Fitting a nanobody to an XRE family regulator

The surface this nanobody covers is built mostly from helices and the loops beside them, with a little strand at one edge. It mixes oily side chains with glutamines, arginines and exposed backbone, and it belongs to a putative XRE family transcriptional regulator from Cyanophyceae. All the structures and outcomes described here are computed predictions, and none comes from an experiment.

The target, possibly one domain of the full protein: MIKNNIKSLMEAQGLTRYRLWKDTKLNRETAYRLYDDPDYIPSKSVMECLWKTYRWQPAQYIFCIPEELTQQAV

The starting nanobody: QVQLQESGGGLVQAGGSLRLSCAASGSLSGFFQMGWYRQAPGKEREFVAGISDDGRIFYADSVKGRFTISRDNAKNTVYLQMNSLKPEDTAVYYCAVVFFLRAGGSYPGGGLEYYWGQGTQVTVSS

The predicted pose of the binder on its target:
């Protein structure tokens, strides 16, 4: 499964959803979804915006979860 | 592997100042942050201040303007200058190094790896 880690990254740096919205100038719904929804995969333009704002590499917040951690039926 | 040594905690009256230090063992590389978190009795550990590998500085809103974080890159040492201390600043202060990219990290924390110091008590009396 592919997930975003934006929430954990923001918490490590003391950033709130409000601060993310104001700093990135993304629309509010998109900024809040980055934090609230680990299944949301940001578009190229959103990832470039995060780079411009915070210098976050996509590898810092996009990752794959091994199947054994997702409790899948065989 | 990273080991952290903290110093500088203690007892101080409200309005006073303390300076915390934290030295990290070895060389740090990649995407990381050195910083300070704190935990008051009965509360969750919270972010206080951090400085990233590229020099960006972050503060919790509750400490902005009173606390200053700095880093001595030659010594891999981070400092927290705490001014205008208040009783609500009373907590155990933990130095931490956070790595922002880790394969195989546990979900939902995924990708982040924290290394913690022992903690140092800061007590601000009224």
């Amino acid at each position: 499964m592919i997930k975003n880690n934006i929430k954990s990254l923001m918490e490590a740096q003391g950033l709130t959803r409000y601060r993310l919205w104001k700093d990135t100038k993304l629309n509010r719904e998109t900024a809040y979804r980055l934090y609230d929804d680990p299944d949301y995969i940001p578009s190229k333009s959103v990832m470039e915006c995060l780079w411009k704002t915070y210098r976050w590499q996509p590898a810092q917040y996009i990752f794959c979860i091994p199947e054994e951690l997702t409790q899948q039926a065989v | 592997q990273v080991q952290l040594q903290e110093s500088g905690g203690g007892l101080v009256q409200a309005g006073g100042s303390l300076r915390l230090s934290c030295a990290a063992s070895g060389s740090l590389s990649g995407f990381f942050q050195m910083g300070w978190y704190r935990q008051a009795p009965g509360k969750e550990r919270e972010f206080v201040a951090g400085i990233s590998d590229d020099g960006r500085i972050f503060y919790a809103d509750s400490v902005k303007g009173r606390f200053t974080i700095s880093r001595d890159n030659a010594k891999n040492t981070v400092y927290l200058q705490m001014n205008s201390l208040k009783p609500e600043d009373t907590a155990v202060y933990y130095c931490a190094v956070v790595f922002f990219l880790r394969a195989g990290g546990s979900y939902p924390g995924g990708g982040l790896e924290y290394y913690w110091g022992q903690g140092t008590q800061v007590t601000v009396s009224s």

Residues are numbered sequentially along each chain, without an antibody numbering scheme. Of the binder's three variable loops, CDR1 places F31 against target Q57 and Q60, while its Q33 joins framework Y37 in hydrogen bonding to the backbone of target A12. CDR2 reaches target Q13, L15 and T53 to R55. CDR3 stretches from target L9 and Q60 out to K3 and I65. A script chooses the replacements, and each mutant is made from the best design so far.

Binder F100, in CDR3, rests against target L9, A12, Q13 and Q60. Should the F100Y mutant bind worse than the starting design?

Prediction: Yes, worse. The mutant has no reliable modelled position on the target. Tyrosine adds only a hydroxyl, so this partly oily site may lack the room or the hydrogen bond partner it needs. F100 stays.

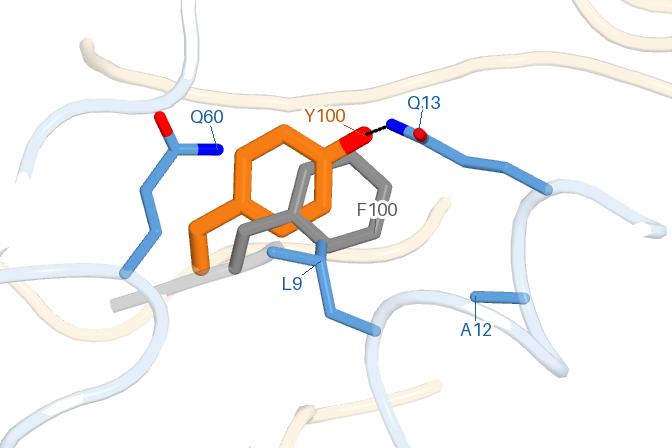
F100Y, with the old side chain in gray, the new one in orange, and target L9, A12, Q13 and Q60 in blue. Here and below, any dashes link polar atoms that lie close in one sampled model; the discussion ignores those that don't recur across predictions.

In CDR1, binder F31 lies against target Q57 and Q60. Does F31L bring about stronger binding?

Prediction: Yes, stronger binding is expected. Leucine keeps the contact with Q60 and gives up Q57. A smaller hydrophobic side chain may settle more easily here, though the contacts alone don't explain the gain. F31L is carried forward.

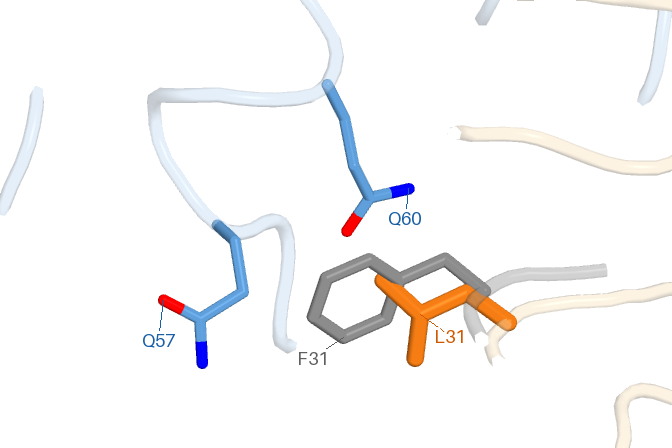
F31L beside target Q57 and Q60.

Binder Q33 now hydrogen bonds to target Q13 and the A12 backbone. Binder R56, in CDR2, bonds to the backbone of target Y54 and lies along Y54 and R55. Is Q33L/R56N predicted to bind more strongly?

Prediction: No, it appears to bind far more weakly, and no dependable complex emerges. Leucine cannot make glutamine's side-chain hydrogen bonds, and asparagine has much less reach than arginine. Either could be responsible.

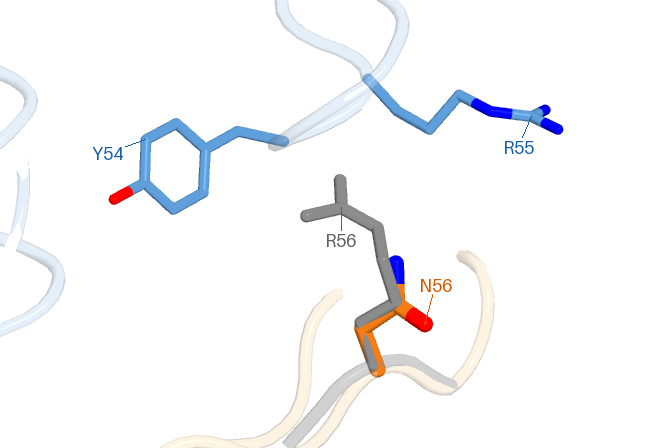
R56N near target Y54 and R55, with the mutant laid onto the earlier design's pose.

Binder F58, in CDR2, covers target Q13 and L15, and the backbone of G109, in CDR3, hydrogen bonds to target N5. Is binding up, down or flat after F58D/G109R?

Prediction: Down sharply, with the binder's placement left uncertain. Aspartate puts a charge where a ring met leucine, while arginine adds bulk and limits the shapes the loop can take. Both are plausible costs.

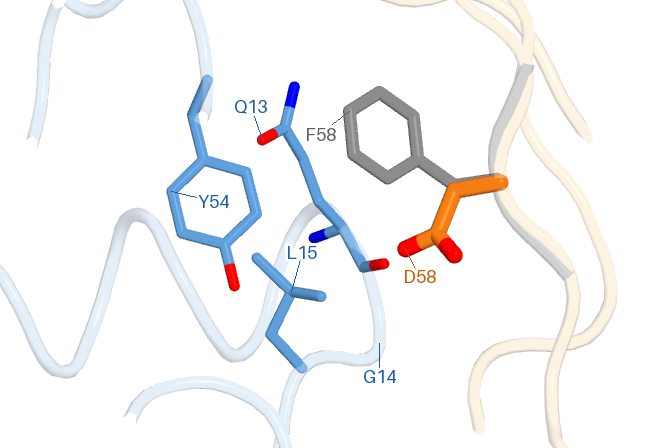
F58D laid onto the earlier design's pose, with target Q13, G14, L15 and Y54.

Binder G110, in CDR3, only grazes target N5 and F63. Should G110L bind worse than the best design so far?

Prediction: No, about the same. The leucine finds no lasting partner on the target, which probably explains why its extra oily surface earns nothing. Glycine is retained.

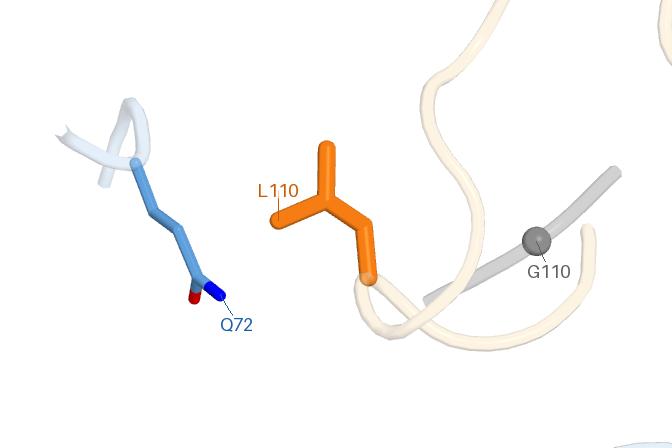
G110L and target Q72, with the old binder laid onto the new pose.

The ring of binder F100 currently sits against target L9, Q13 and Q60. Does F100V strengthen binding?

Prediction: No, modelled binding weakens greatly, and the mutant finds no convincing pose. Valine is hydrophobic but may be too short to span the site. Taken with the tyrosine result, this suggests a need for both the size of phenylalanine and its nonpolar tip.

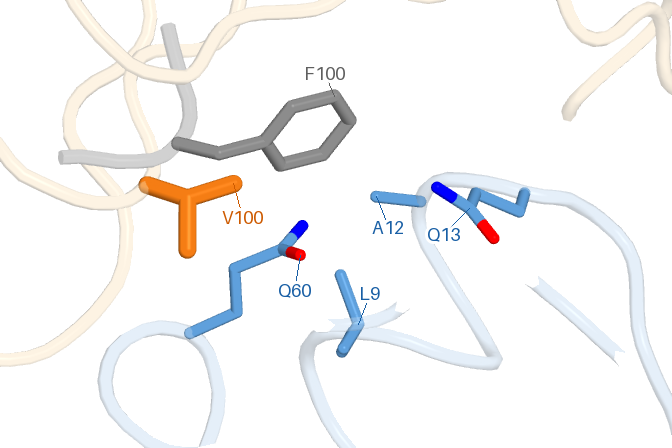
F100V among target L9, A12, Q13 and Q60.

Binder Q33 makes its hydrogen bonds to target A12 and Q13, while L112, in CDR3, leans on target S8. Is Q33K/L112M predicted to bind more strongly?

Prediction: No, it appears much weaker, with no trustworthy arrangement of the two chains. Lysine's side chain can donate hydrogen bonds but cannot accept them, and its charge is costly to bury. That may be the trouble, although the methionine could contribute.

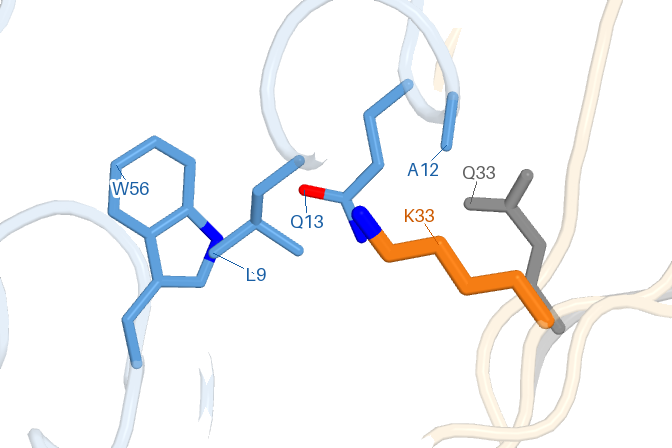
Q33K laid onto the earlier design's pose, near target L9, A12, Q13 and W56.

Binder R56 runs along target Y54 and R55 and bonds to the Y54 backbone. Binder Y114, in CDR3, brushes target S8 and A12. Up, down or flat: where does binding go after R56Y/Y114D?

Prediction: Down. Y56 keeps both neighbours and bonds to the target T53 backbone, D114 makes no stable contact, and the binder shifts. Binder L31 gains contact with target A59, Q33 settles against Q13, and D61 forms a salt bridge with R19, but binder F58 leaves target L15. The new contacts apparently fail to repay what is disturbed.

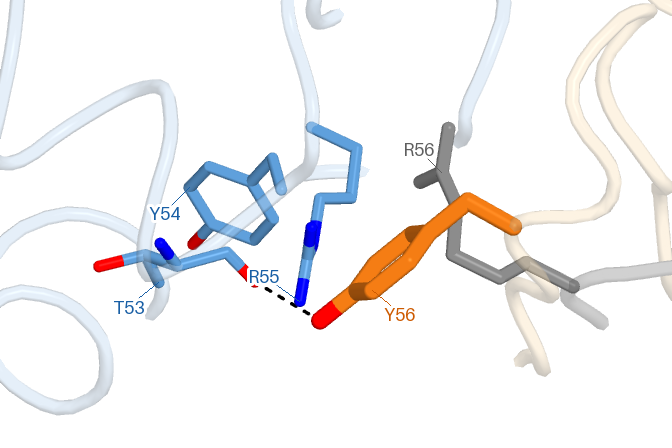
R56Y beside target T53, Y54 and R55.

In the binder's CDR3, S106 has no regular target partner, and G110 lightly touches target N5 and F63. Should S106I/G110S bind worse than the best design so far?

Prediction: No, roughly the same. I106 just reaches F63, and S110 skims N5. Such glancing contacts probably add little, and neither replacement is kept.

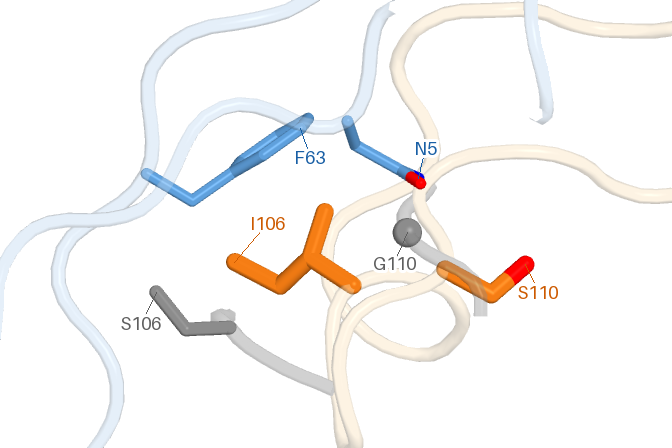
S106I/G110S near target N5 and F63, with the old binder laid onto the new pose.

Binder Q33 bonds to target Q13 and the A12 backbone, whereas R102, in CDR3, has no consistent contact. Does Q33L/R102G produce stronger binding?

Prediction: No, computed binding falls steeply, and the pose is unresolved. Loss of the glutamine's hydrogen bonds would fit all three mutants that replace it. Each carries a second replacement, however, and here glycine might also loosen CDR3.

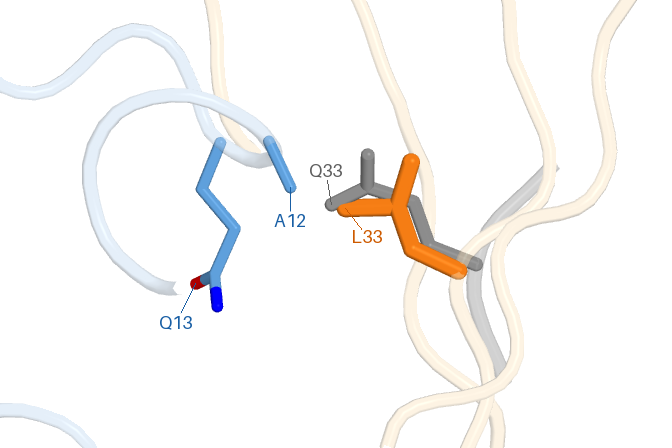
Q33L next to target A12 and Q13.

In CDR3, binder L101 contacts target A59 and Q60, and G109 bonds through its backbone to target N5. Is L101A/G109W predicted to bind more strongly?

Prediction: Yes, it appears stronger. A101 still meets A59, and W109 lies against target N5 and I65. Elsewhere, binder D54 gains a salt bridge with target R55, while binder R56 loses its bond to the Y54 backbone. The added ring, the smaller residue at 101 or the charge pair could each help. Both replacements join F31L in the best design so far.

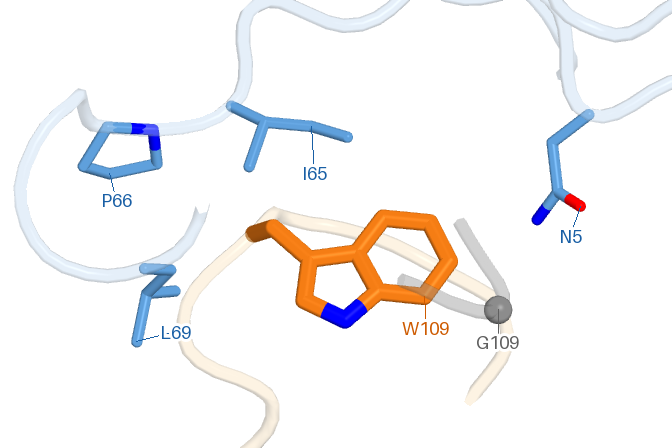
G109W with target N5, I65, P66 and L69, the old binder laid onto the new pose.

With tryptophan next door, binder G110 makes only faint contact with target F63. Is binding up, down or flat after G110S?

Prediction: Down, by a large margin. S110 gains a backbone hydrogen bond to target N5, but binder W109 comes off N5 and the salt bridge from binder D54 to target R55 disappears. Leucine and serine were tolerated here earlier, so the loop carrying A101 and W109 may depend more on glycine's flexibility.

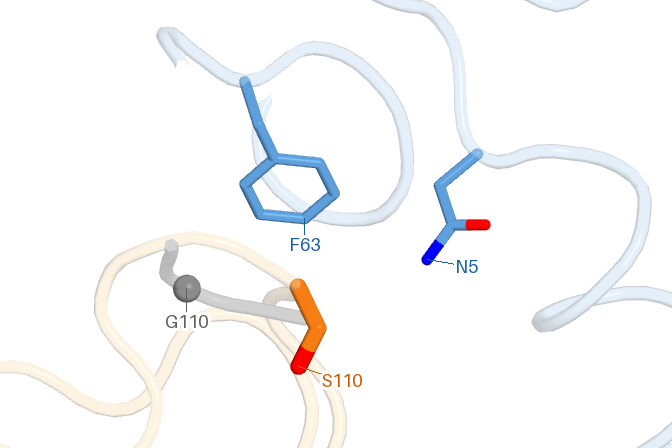
G110S beside target N5 and F63.

Binder S106 still makes no sustained contact with the target. Should S106G bind worse than the best design so far?

Prediction: No, about the same. Glycine has no partner either, and serine stays. Binder W109 again loses its contact with target N5, this time without apparent cost, which suggests that this loss alone does not explain the previous mutant's decline.

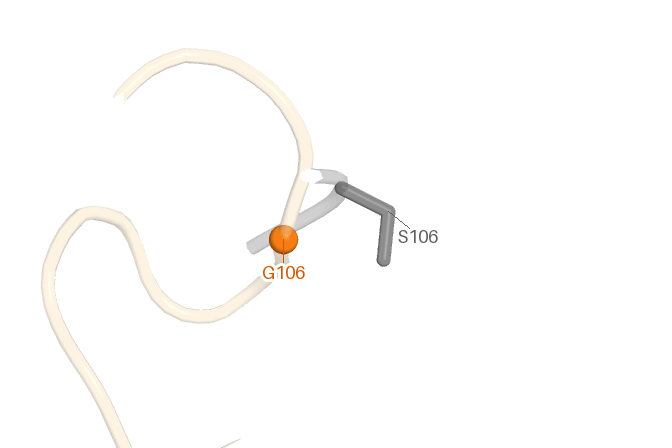
S106G, with no target residue close enough to be drawn.

Binder R56 now bonds to the backbone of target T53 and rests on Y54, while G111, in CDR3, grazes target N5 and F63. Does R56K/G111E bring about stronger binding?

Prediction: Yes, far stronger binding is expected. K56 keeps the T53 bond and lies against both Y54 and R55, while E111 has no steady partner. Lysine may fit this spot better, or glutamate may act through loop shape or overall charge, but the small change in contacts doesn't account for so large a gain. Both replacements are carried forward.

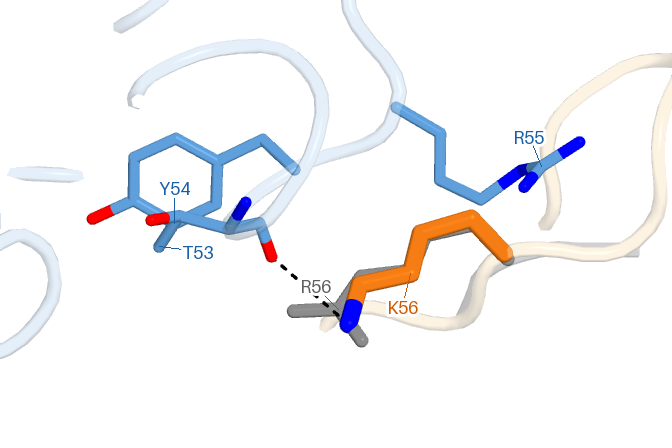
R56K alongside target T53, Y54 and R55.

Binder L31 now spans target Q57, A59 and Q60, and S52, in CDR2, just touches target Q13. Is L31Q/S52K predicted to bind more strongly?

Prediction: No, it appears weaker. Q31 keeps Q57 and Q60 but loses A59, and K52 adds a hydrogen bond to target Q60. Polar groups must shed water to enter an interface, so the new bond may not cover that cost and the loss of leucine's oily contact.

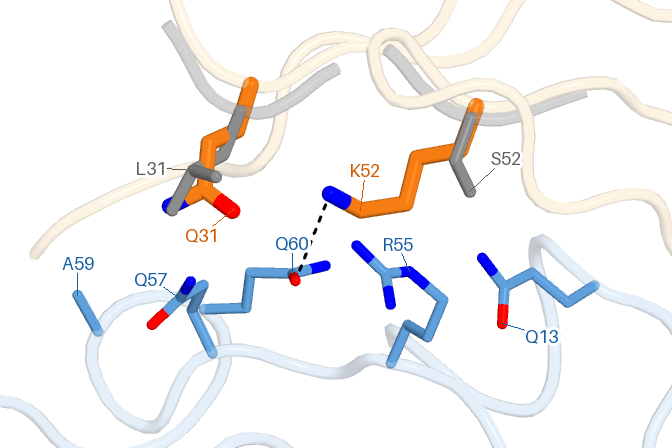
L31Q/S52K with target Q13, R55, Q57, A59 and Q60.

Binder W109 currently lies across target K3 and I65. Up, down or flat: what does W109G do to binding?

Prediction: Flat. The restored glycine scarcely reaches I65, so the ring's contacts seem to be worth little in this design. That is a reason not to credit tryptophan alone for the earlier gain from L101A/G109W. With no improvement, W109 remains.

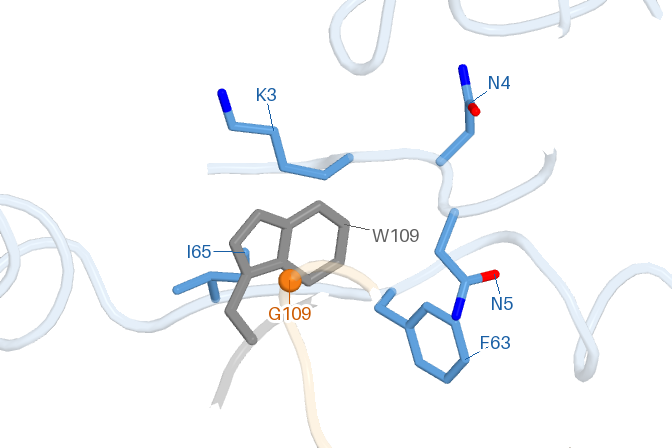
W109G near target K3, N4, N5, F63 and I65.

Binder L31 sits against target Q57, A59 and Q60, and D54, in CDR2, pairs with the positive charge of target R55. Should L31G/D54Y bind worse than the best design so far?

Prediction: Yes, far worse. G31 holds no stable contact, and the new tyrosine rests against target R55 and Q57 without a salt bridge. Losing the leucine's packing, the charge pair or both probably explains the drop.

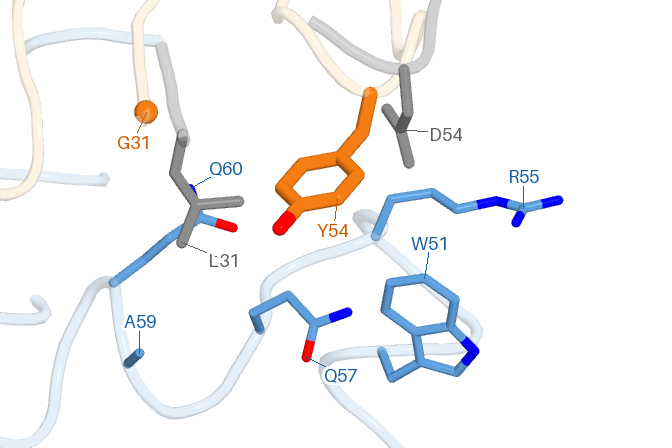
L31G/D54Y with target W51, R55, Q57, A59 and Q60.

Binder F58 nestles against target Q13, L15 and Y54, while binder W109 covers target K3 and I65. Does F58Y/W109G give stronger binding?

Prediction: No, modelled binding weakens greatly. Y58 stays against Q13 and hydrogen bonds to it and to the Y54 backbone, but no longer packs against L15 or Y54. G109 has no lasting contact. Since W109G alone changes little, F58Y is the likely cause: satisfying its hydroxyl may draw the ring away from a better hydrophobic fit.

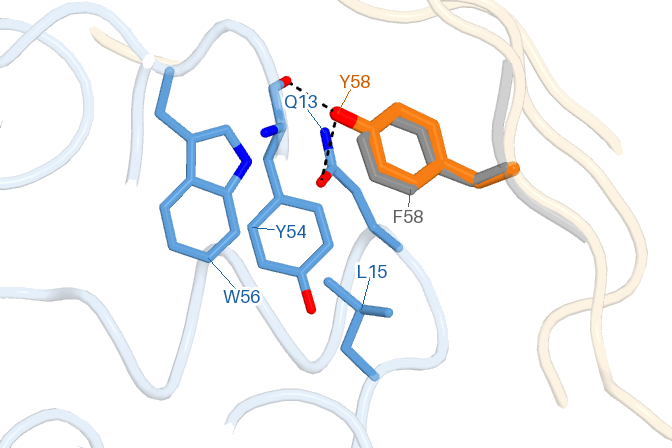
F58Y among target Q13, L15, Y54 and W56.

Binder F58 has the same neighbours, target Q13, L15 and Y54, and the backbone of binder G110 now hydrogen bonds to target S8. Is F58I/G110D predicted to bind more strongly?

Prediction: No, it appears far weaker, and the binder cannot be placed with confidence. Branched isoleucine may be a poor substitute for a flat ring, and aspartate may distort the loop at 110. Their effects cannot be separated here.

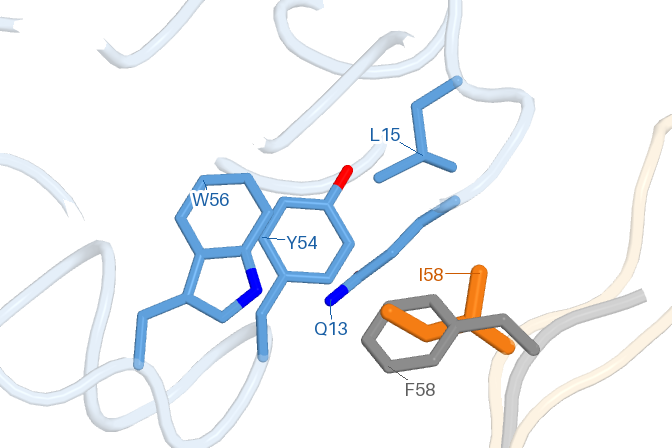
F58I among target Q13, L15, Y54 and W56.

The best design overall carries F31L/R56K/L101A/G109W/G111E. It is predicted to bind far better than the starting nanobody, and its interface is modelled with confidence.

Its sequence: QVQLQESGGGLVQAGGSLRLSCAASGSLSGLFQMGWYRQAPGKEREFVAGISDDGKIFYADSVKGRFTISRDNAKNTVYLQMNSLKPEDTAVYYCAVVFFARAGGSYPWGELEYYWGQGTQVTVSS

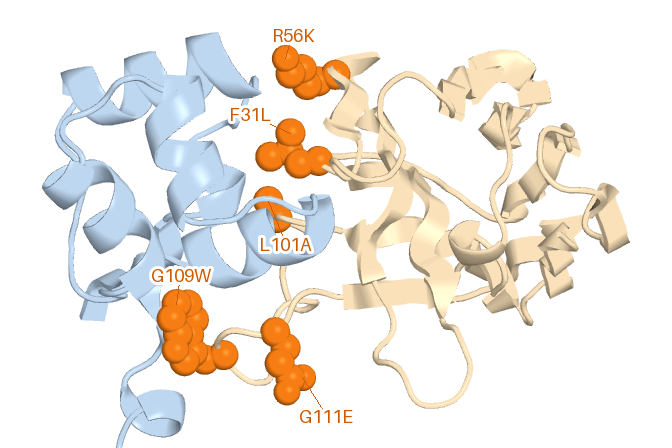
The whole final complex, with the target in pale blue, the binder in pale orange and the side chains that differ from the start as orange spheres.

For this target, the predictions favor a binder built around two phenylalanines: F100 against target L9 and Q60, and F58 against target Q13, L15 and Y54. Even tyrosine appears to be a poor substitute at either site. They also favor keeping binder Q33, which hydrogen bonds to target Q13 and the A12 backbone, although it is never replaced alone. Binder Y37 and F47 meet the same stretch of target, and binder D61 pairs with target R19, which also has the like charge of binder K64 nearby. These framework positions are untested.

Around that core, the favored binder has a modest hydrophobic side chain, leucine, at 31, an acid at 54 to meet target R55, and lysine at 56 to reach the target T53 backbone. The evidence for the last two comes from paired replacements, and K56 shares its credit with E111. Alanine is enough at 101, and positions 106 and 109 allow some variety, while 110 is best left as glycine once A101 and W109 are present. Above all, the predictions argue against shrinking the central rings or making them polar, and against giving up hydrophobic packing for an extra hydrogen bond.